Designing a minibinder for a helical face of tubulin-specific chaperone A

How do you bind a helical surface where charged side chains are interspersed with small hydrophobic patches? Covering the nonpolar parts is generally favorable, but it also strips water from neighboring arginines, lysines and glutamates, which then need new partners. That is the problem at this site on tubulin-specific chaperone A from Sordariomycetes.

The target sequence is: MPAPSPLTIATQSVQRLVKEEKYYRKELTQQSERVKKLEAELKAAGSDADGNSGFVLKQEQKAVDETRAVFAPLNKRIEEAVQRLEEQIATAESENAPPEEIAKAKEALELGKSVEEPPVA

The starting binder, 94 residues long, is: GKLSDEDIERIVAAAESAGFEIFSEFVTESPSVRVIALWFDDSLFVAFRRRGDDLVVRAVYDDGESIKTAELTADAADEEEIAEAIRELVDEVQ

The two are predicted to dock like this:
């Protein structure tokens, strides 16, 4: 099997990073829902009588904060991967690379450019 | 905590000893977090992050139609436990 072209490598990098971003968005949503549930339970109890519910809430909030912190550097990596993909598309067109390979690369490019701003939990 | 370089080396070694070929690695890092995703094919990756003395290990299978996920924790210092977690999670999401 021949080694993947630089264009294919750049295409796959964008595709994979975008899928990771989608996963972290899903994880953040799930974590945030758990935090809201814990907050509601603590509020309904009127106090944190045994201290355990407050501790669990703090741990879940830390998990939300950690997941949220991933988005800035991940989006930067996606932007960098998109820039590299733009360069590889230009090179591949000048070298008459297979049209199908270029089409997939352009599709991935649009996917990477459409990544939304990091979610607010 | 953040994954150390030694943690990442151990994670990569564990994945390889579990029988997986790593097609790409993506390290994502900020001052407060360092995570790694190991990609085994176009639809399958396993993400790792540190939580105290443990790793939170999550497998994600996403073929564009559905997404399946599973997670386990493993002792961050125990390469064999990490390898077993990867094998179990990958089997579960496929």
């Amino acid at each position: 099997m021949p080694a993947p072209s630089p264009l294919t490598i750049a295409t796959q990098s964008v595709q994979r990073l975008v899928k990771e971003e989608k996963y972290y968005r899903k994880e953040l949503t799930q974590q945030s829902e758990r935090v809201k549930k814990l907050e509601a339970e603590l509020k309904a109890a009127g106090s944190d009588a045994d201290g355990n519910s407050g501790f669990v809430l703090k741990q879940e909030q830390k998990a939300v904060d950690e997941t949220r912190a991933v988005f800035a550097p991940l989006n930067k990596r996606i932007e960098e991967a998109v820039q590299r993909l733009e360069e590889q598309i230009a090179t591949a067109e000048s070298e008459n690379a297979p049209p199908e390979e270029i089409a997939k690369a352009k599709e991935a490019l649009e996917l990477g450019k459409s990544v939304e701003e990091p979610p607010v939990a | 905590g953040k994954l150390s370089d030694e943690d990442i080396e151990r994670i990569v070694a564990a994945a390889e000893s579990a029988g997986f070929e790593i097609f790409s690695e993506f390290v994502t890092e900020s001052p407060s977090v360092r995570v790694i995703a190991l990609w085994f094919d176009d639809s399958l990756f396993v993400a790792f992050r540190r939580r105290g003395d443990d790793l939170v290990v999550r497998a994600v299978y996403d073929d564009g139609e559905s997404i399946k996920t599973a997670e386990l924790t493993a002792d961050a210092a125990d390469e064999e436990e990490i390898a077993e977690a990867i094998r179990e999670l990958v089997d579960e999401v496929q």

All structures and binding effects here come from computation, and none has been measured. Each design is made from, and compared with, the best one so far, which I call the incumbent.

W39D is predicted to impair binding severely. In the starting binder, Trp39 on strand 2 lies against the target's Arg16, Lys19 and Glu20 and hydrogen bonds to Glu20. With aspartate, no reliable bound arrangement emerges. The likely cost is losing a broad ring while putting a negative charge beside a glutamate.

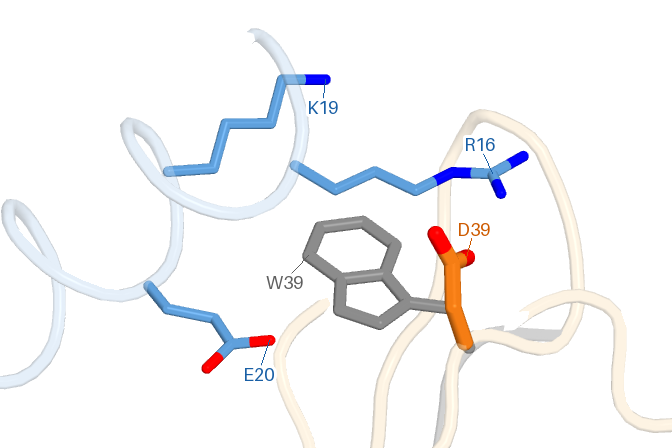
W39D overlaid on the incumbent's pose, with the old side chain in gray, the new one in orange and target Arg16, Lys19 and Glu20 in blue. Only one of the repeated predictions is pictured each time, with dashes for its possible hydrogen bonds; the text follows the consensus of the predictions, so the two can differ.

With V33N, the modelled interaction gets weaker. The binder's Val33, on strand 2, rests against target Ala69 and Val70, whereas asparagine hydrogen bonds to the backbone of target Glu66. That bond apparently does not repay the lost hydrophobic contact, and valine stays.

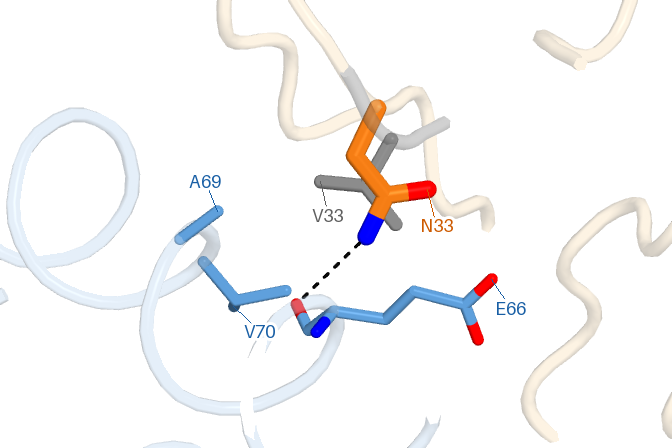
V33N beside target Glu66, Ala69 and Val70.

F26Y leaves predicted binding essentially unchanged and is not kept. Either ring at this strand 1 position covers target Arg16, Leu17 and Glu20, with tyrosine trading Ser13 for Arg77. Elsewhere, binder Ile67 gains contact with target Tyr23 as binder Arg58 loses it, so gains and losses may cancel.

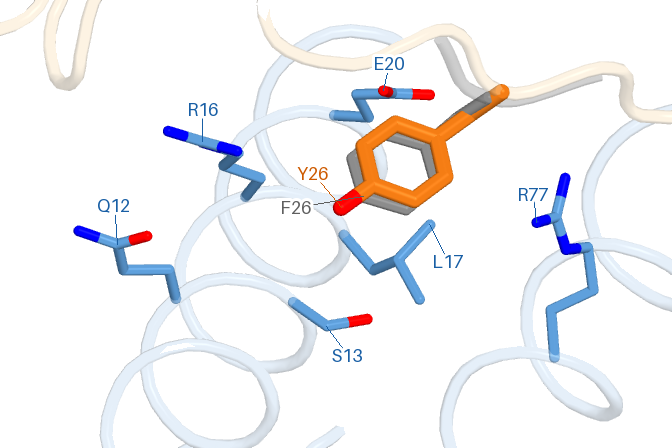
F26Y among target Ser13, Arg16, Leu17, Glu20 and Arg77.

D41I/D62E is predicted to diminish binding, so the incumbent stands. Binder position 41 has no steady target contact before or after. In a binder loop, Glu62 retains Asp62's salt bridge to target Lys22 and lies against that residue, but the backbone hydrogen bond to target Lys19 disappears. That loss could matter, although the two changes cannot be separated.

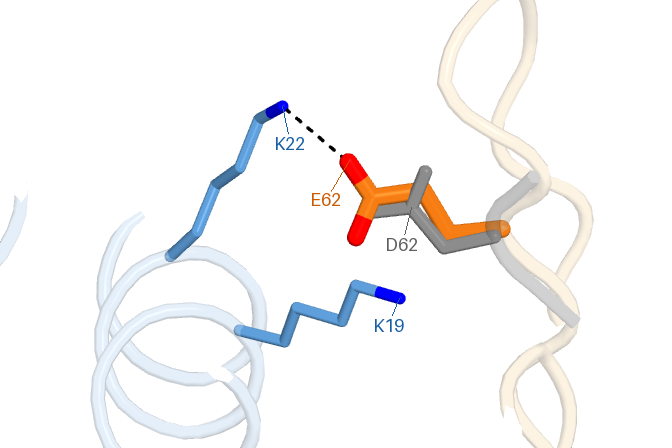
D62E with target Lys19 and Lys22.

For D62Y, predicted binding is sharply reduced. The binder can no longer be placed with confidence, so there are no new contacts to interpret. Tyrosine removes the charge that pairs with target Lys22, and its bulk may disturb the loop's approach to Lys19. Aspartate stays.

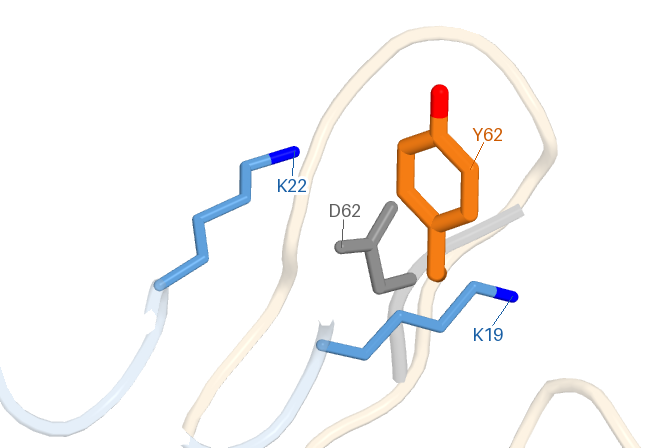
D62Y superimposed on the incumbent's pose near target Lys19 and Lys22.

E29K/R49K makes little difference to predicted binding, and neither change is carried forward. Binder residue 29 only grazes target Pro73 in either form. On strand 3, Lys49 loses Arg49's hydrogen bond to target Thr67 but preserves the salt bridge to Glu27, suggesting that the positive charge is the more useful feature.

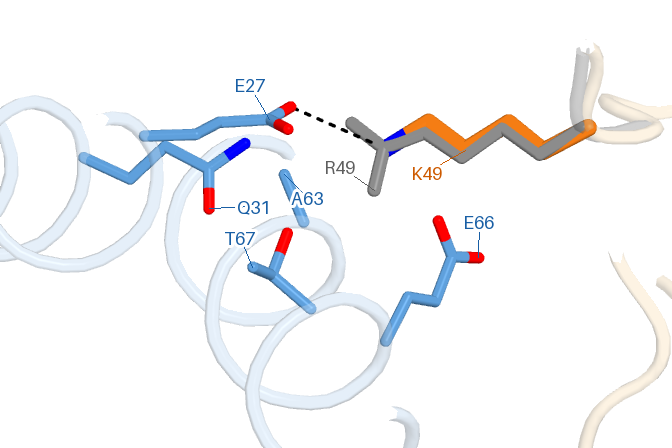
R49K with nearby target residues, including Glu27 and Thr67.

F26N is predicted to improve binding, and this design becomes the incumbent. The binder gives up the phenyl ring's contacts with target Ser13, Arg16 and Leu17, while Asn26 hydrogen bonds to Glu20 and sits against both Glu20 and Arg77. Nearby, binder Ser24 now meets target Arg16, and binder Thr28 hydrogen bonds to Arg77. A small amide plausibly suits these charged neighbors better than either aromatic ring does.

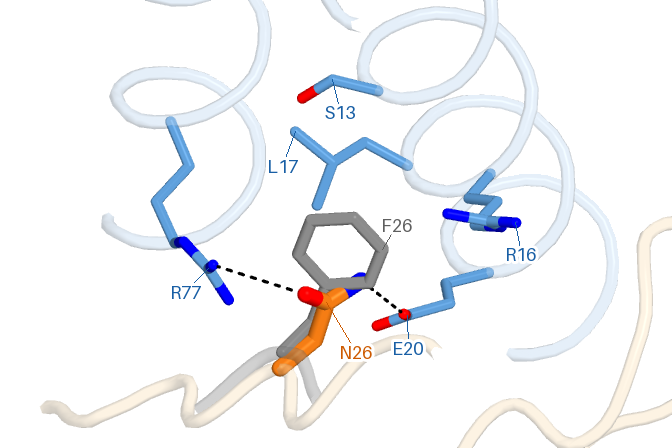
F26N alongside target Ser13, Arg16, Leu17, Glu20 and Arg77.

With D41P, the modelled interaction is about as strong as before, and the incumbent stays. Neither residue at binder position 41 makes lasting contact with the target. Binder Ser24 loses its contact with target Arg16, and binder Asp42 its backbone hydrogen bond to target Lys19, at no evident cost.

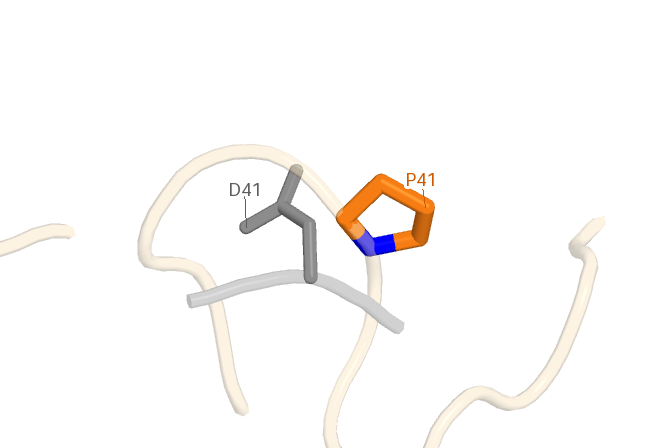
D41P, with no target residue near enough to draw.

F45K/R49D is predicted to diminish binding greatly and is set aside. In the incumbent, Phe45 on strand 3 lies against target Glu20 and Tyr23, while Arg49 pairs with target Glu27. The new design has no trustworthy pose. Lost aromatic packing and repulsion between binder Asp49 and Glu27 are both reasonable explanations, and either or both may apply.

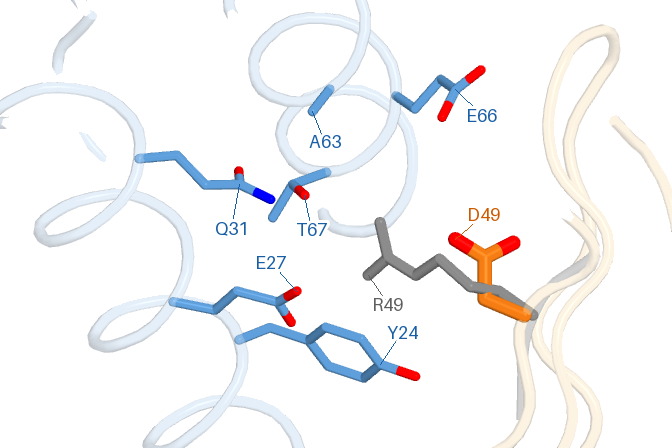
R49D laid onto the incumbent's pose, with target residues including Tyr24, Glu27, Glu66 and Thr67.

With F23D, the modelled interaction gets stronger, so this change joins F26N in the incumbent. The binder's Phe23, on strand 1, only brushes target Arg16, whereas aspartate forms a salt bridge with it. Binder Ser24 switches from packing against Arg16 to hydrogen bonding with it, and binder Asp42 gains a hydrogen bond to target Gln12. The benefit probably comes from exchanging an underused ring for polar partners around the arginine.

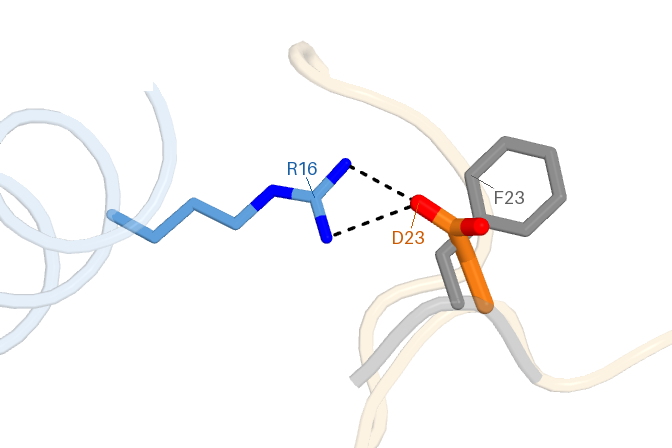
F23D next to target Arg16.

Predicted binding is roughly unchanged by T69F, which is not adopted. The binder's Thr69, on strand 5, has no consistent target contact, while phenylalanine reaches target Tyr23, Lys26 and Gln30. The contacts do not explain why this extra packing brings no gain.

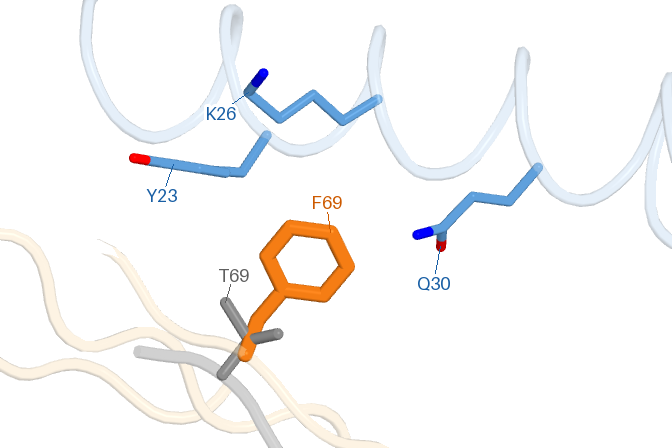
T69F with target Tyr23, Lys26 and Gln30.

R58S/T69D is predicted to boost binding, and both changes enter the incumbent. Binder Arg58, on strand 4, by now only skims target Glu27 and Gln30. Serine instead nestles against target Tyr23 and hydrogen bonds to it, while binder Asp69 makes just marginal contact with that tyrosine. Binder Arg49 moves its hydrogen bond from target Thr67 to Tyr23. The binder's Phe45 and Thr28 gain packing with target Lys19 and Arg77, respectively, as Asn26 loses its packing with Glu20 and Arg77. A shorter side chain may let the sheet settle around Tyr23, and the more negative charge may suit the target's lysines, but neither change can claim the credit alone.

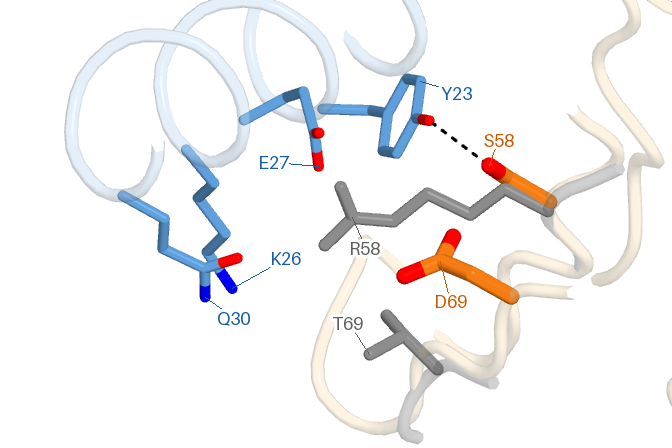
R58S/T69D with target Tyr23, Lys26, Glu27 and Gln30.

After N26Q/F45E, the modelled interaction is far weaker, and the incumbent holds. No dependable complex is obtained. Glutamate replaces a binder ring that covers target Lys19, Glu20 and Tyr23, and may repel Glu20, while the longer glutamine may spoil the hydrogen bond made by binder Asn26. Both designs that replace Phe45 fare very badly, which points to that ring, although each carries a second change.

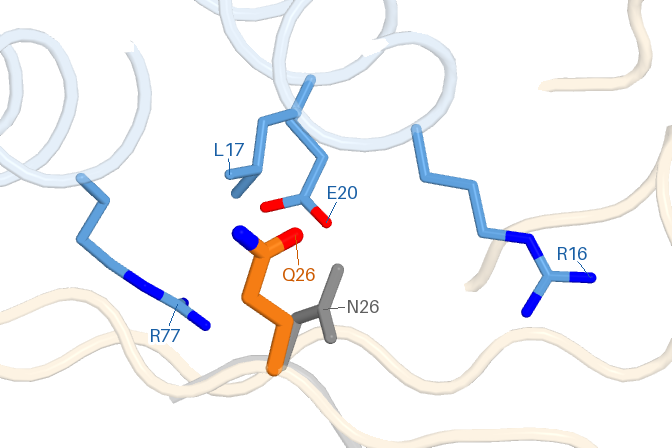
N26Q overlaid on the incumbent's pose among target Arg16, Leu17, Glu20 and Arg77.

R50H has no appreciable effect on predicted binding and is left out. Arginine and histidine at this strand 3 position both scarcely reach target Glu66, consistent with a peripheral role.

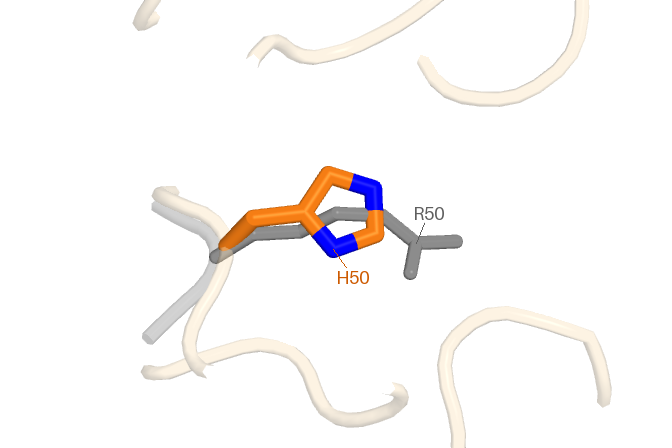
R50H, with no target residue within drawing range.

S24W leaves the modelled interaction at about the same strength, so serine remains. Tryptophan exchanges serine's hydrogen bond to target Arg16 for packing against Arg16 and Leu17. Binder Asn26 gains packing with target Glu20 and a hydrogen bond to Arg77, but binder Thr28 loses its hold on Arg77. This looks like an even trade.

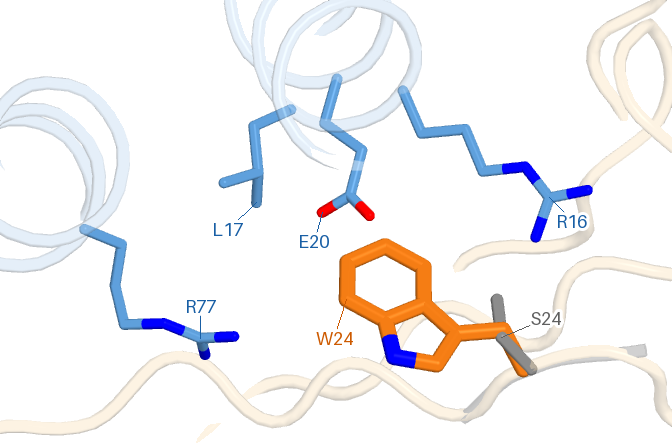
S24W near target Arg16, Leu17, Glu20 and Arg77.

For D23E, predicted binding is effectively unchanged, and aspartate is retained. Either acid on the binder forms the salt bridge to target Arg16, so charge seems to matter more here than length.

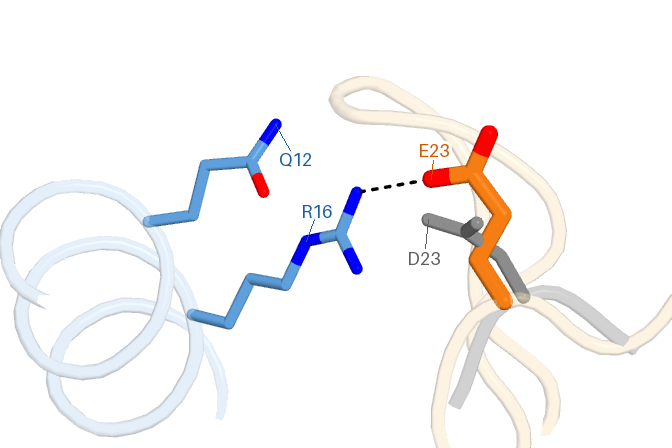
D23E with target Gln12 and Arg16.

The best design overall carries F23D/F26N/R58S/T69D. It is predicted to bind far better than the starting binder, and its interface is modelled with confidence.

Its sequence is: GKLSDEDIERIVAAAESAGFEIDSENVTESPSVRVIALWFDDSLFVAFRRRGDDLVVSAVYDDGESIKDAELTADAADEEEIAEAIRELVDEVQ

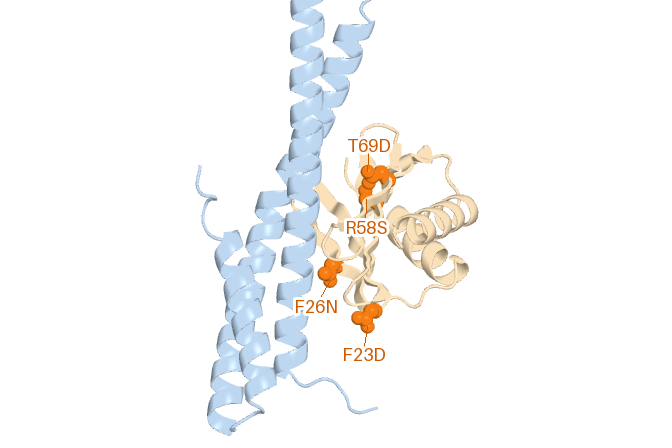
The whole final complex, with the target in pale blue, the binder in pale orange and the side chains that differ from the start as orange spheres.

So what does this target want? The predictions favor a sheet that keeps its well-placed hydrophobic side chains and surrounds them with polar partners. Binder Trp39 and probably Phe45 supply the aromatic center, over target Arg16, Lys19, Glu20 and Tyr23, while a nonpolar Val33 covers target Ala69 and Val70.

Around that center, they favor an acid of either length at binder position 23 for target Arg16, a small amide at 26 for Glu20, and a positive residue at 49 for Glu27. Binder Ser58 and Asp69 are favored as a pair near target Tyr23. Aspartate is the safest choice at binder position 62, although its early lysine contacts are not among those of the final complex.

The predictions argue against putting charges in place of the central aromatics, making position 33 polar, placing a bulky ring at 62 and, probably, facing the target's glutamates with acids. Extra aromatic surface at binder position 24 or 69 brings no predicted gain, so matching the chemistry of nearby target residues looks more useful than simply covering more of them.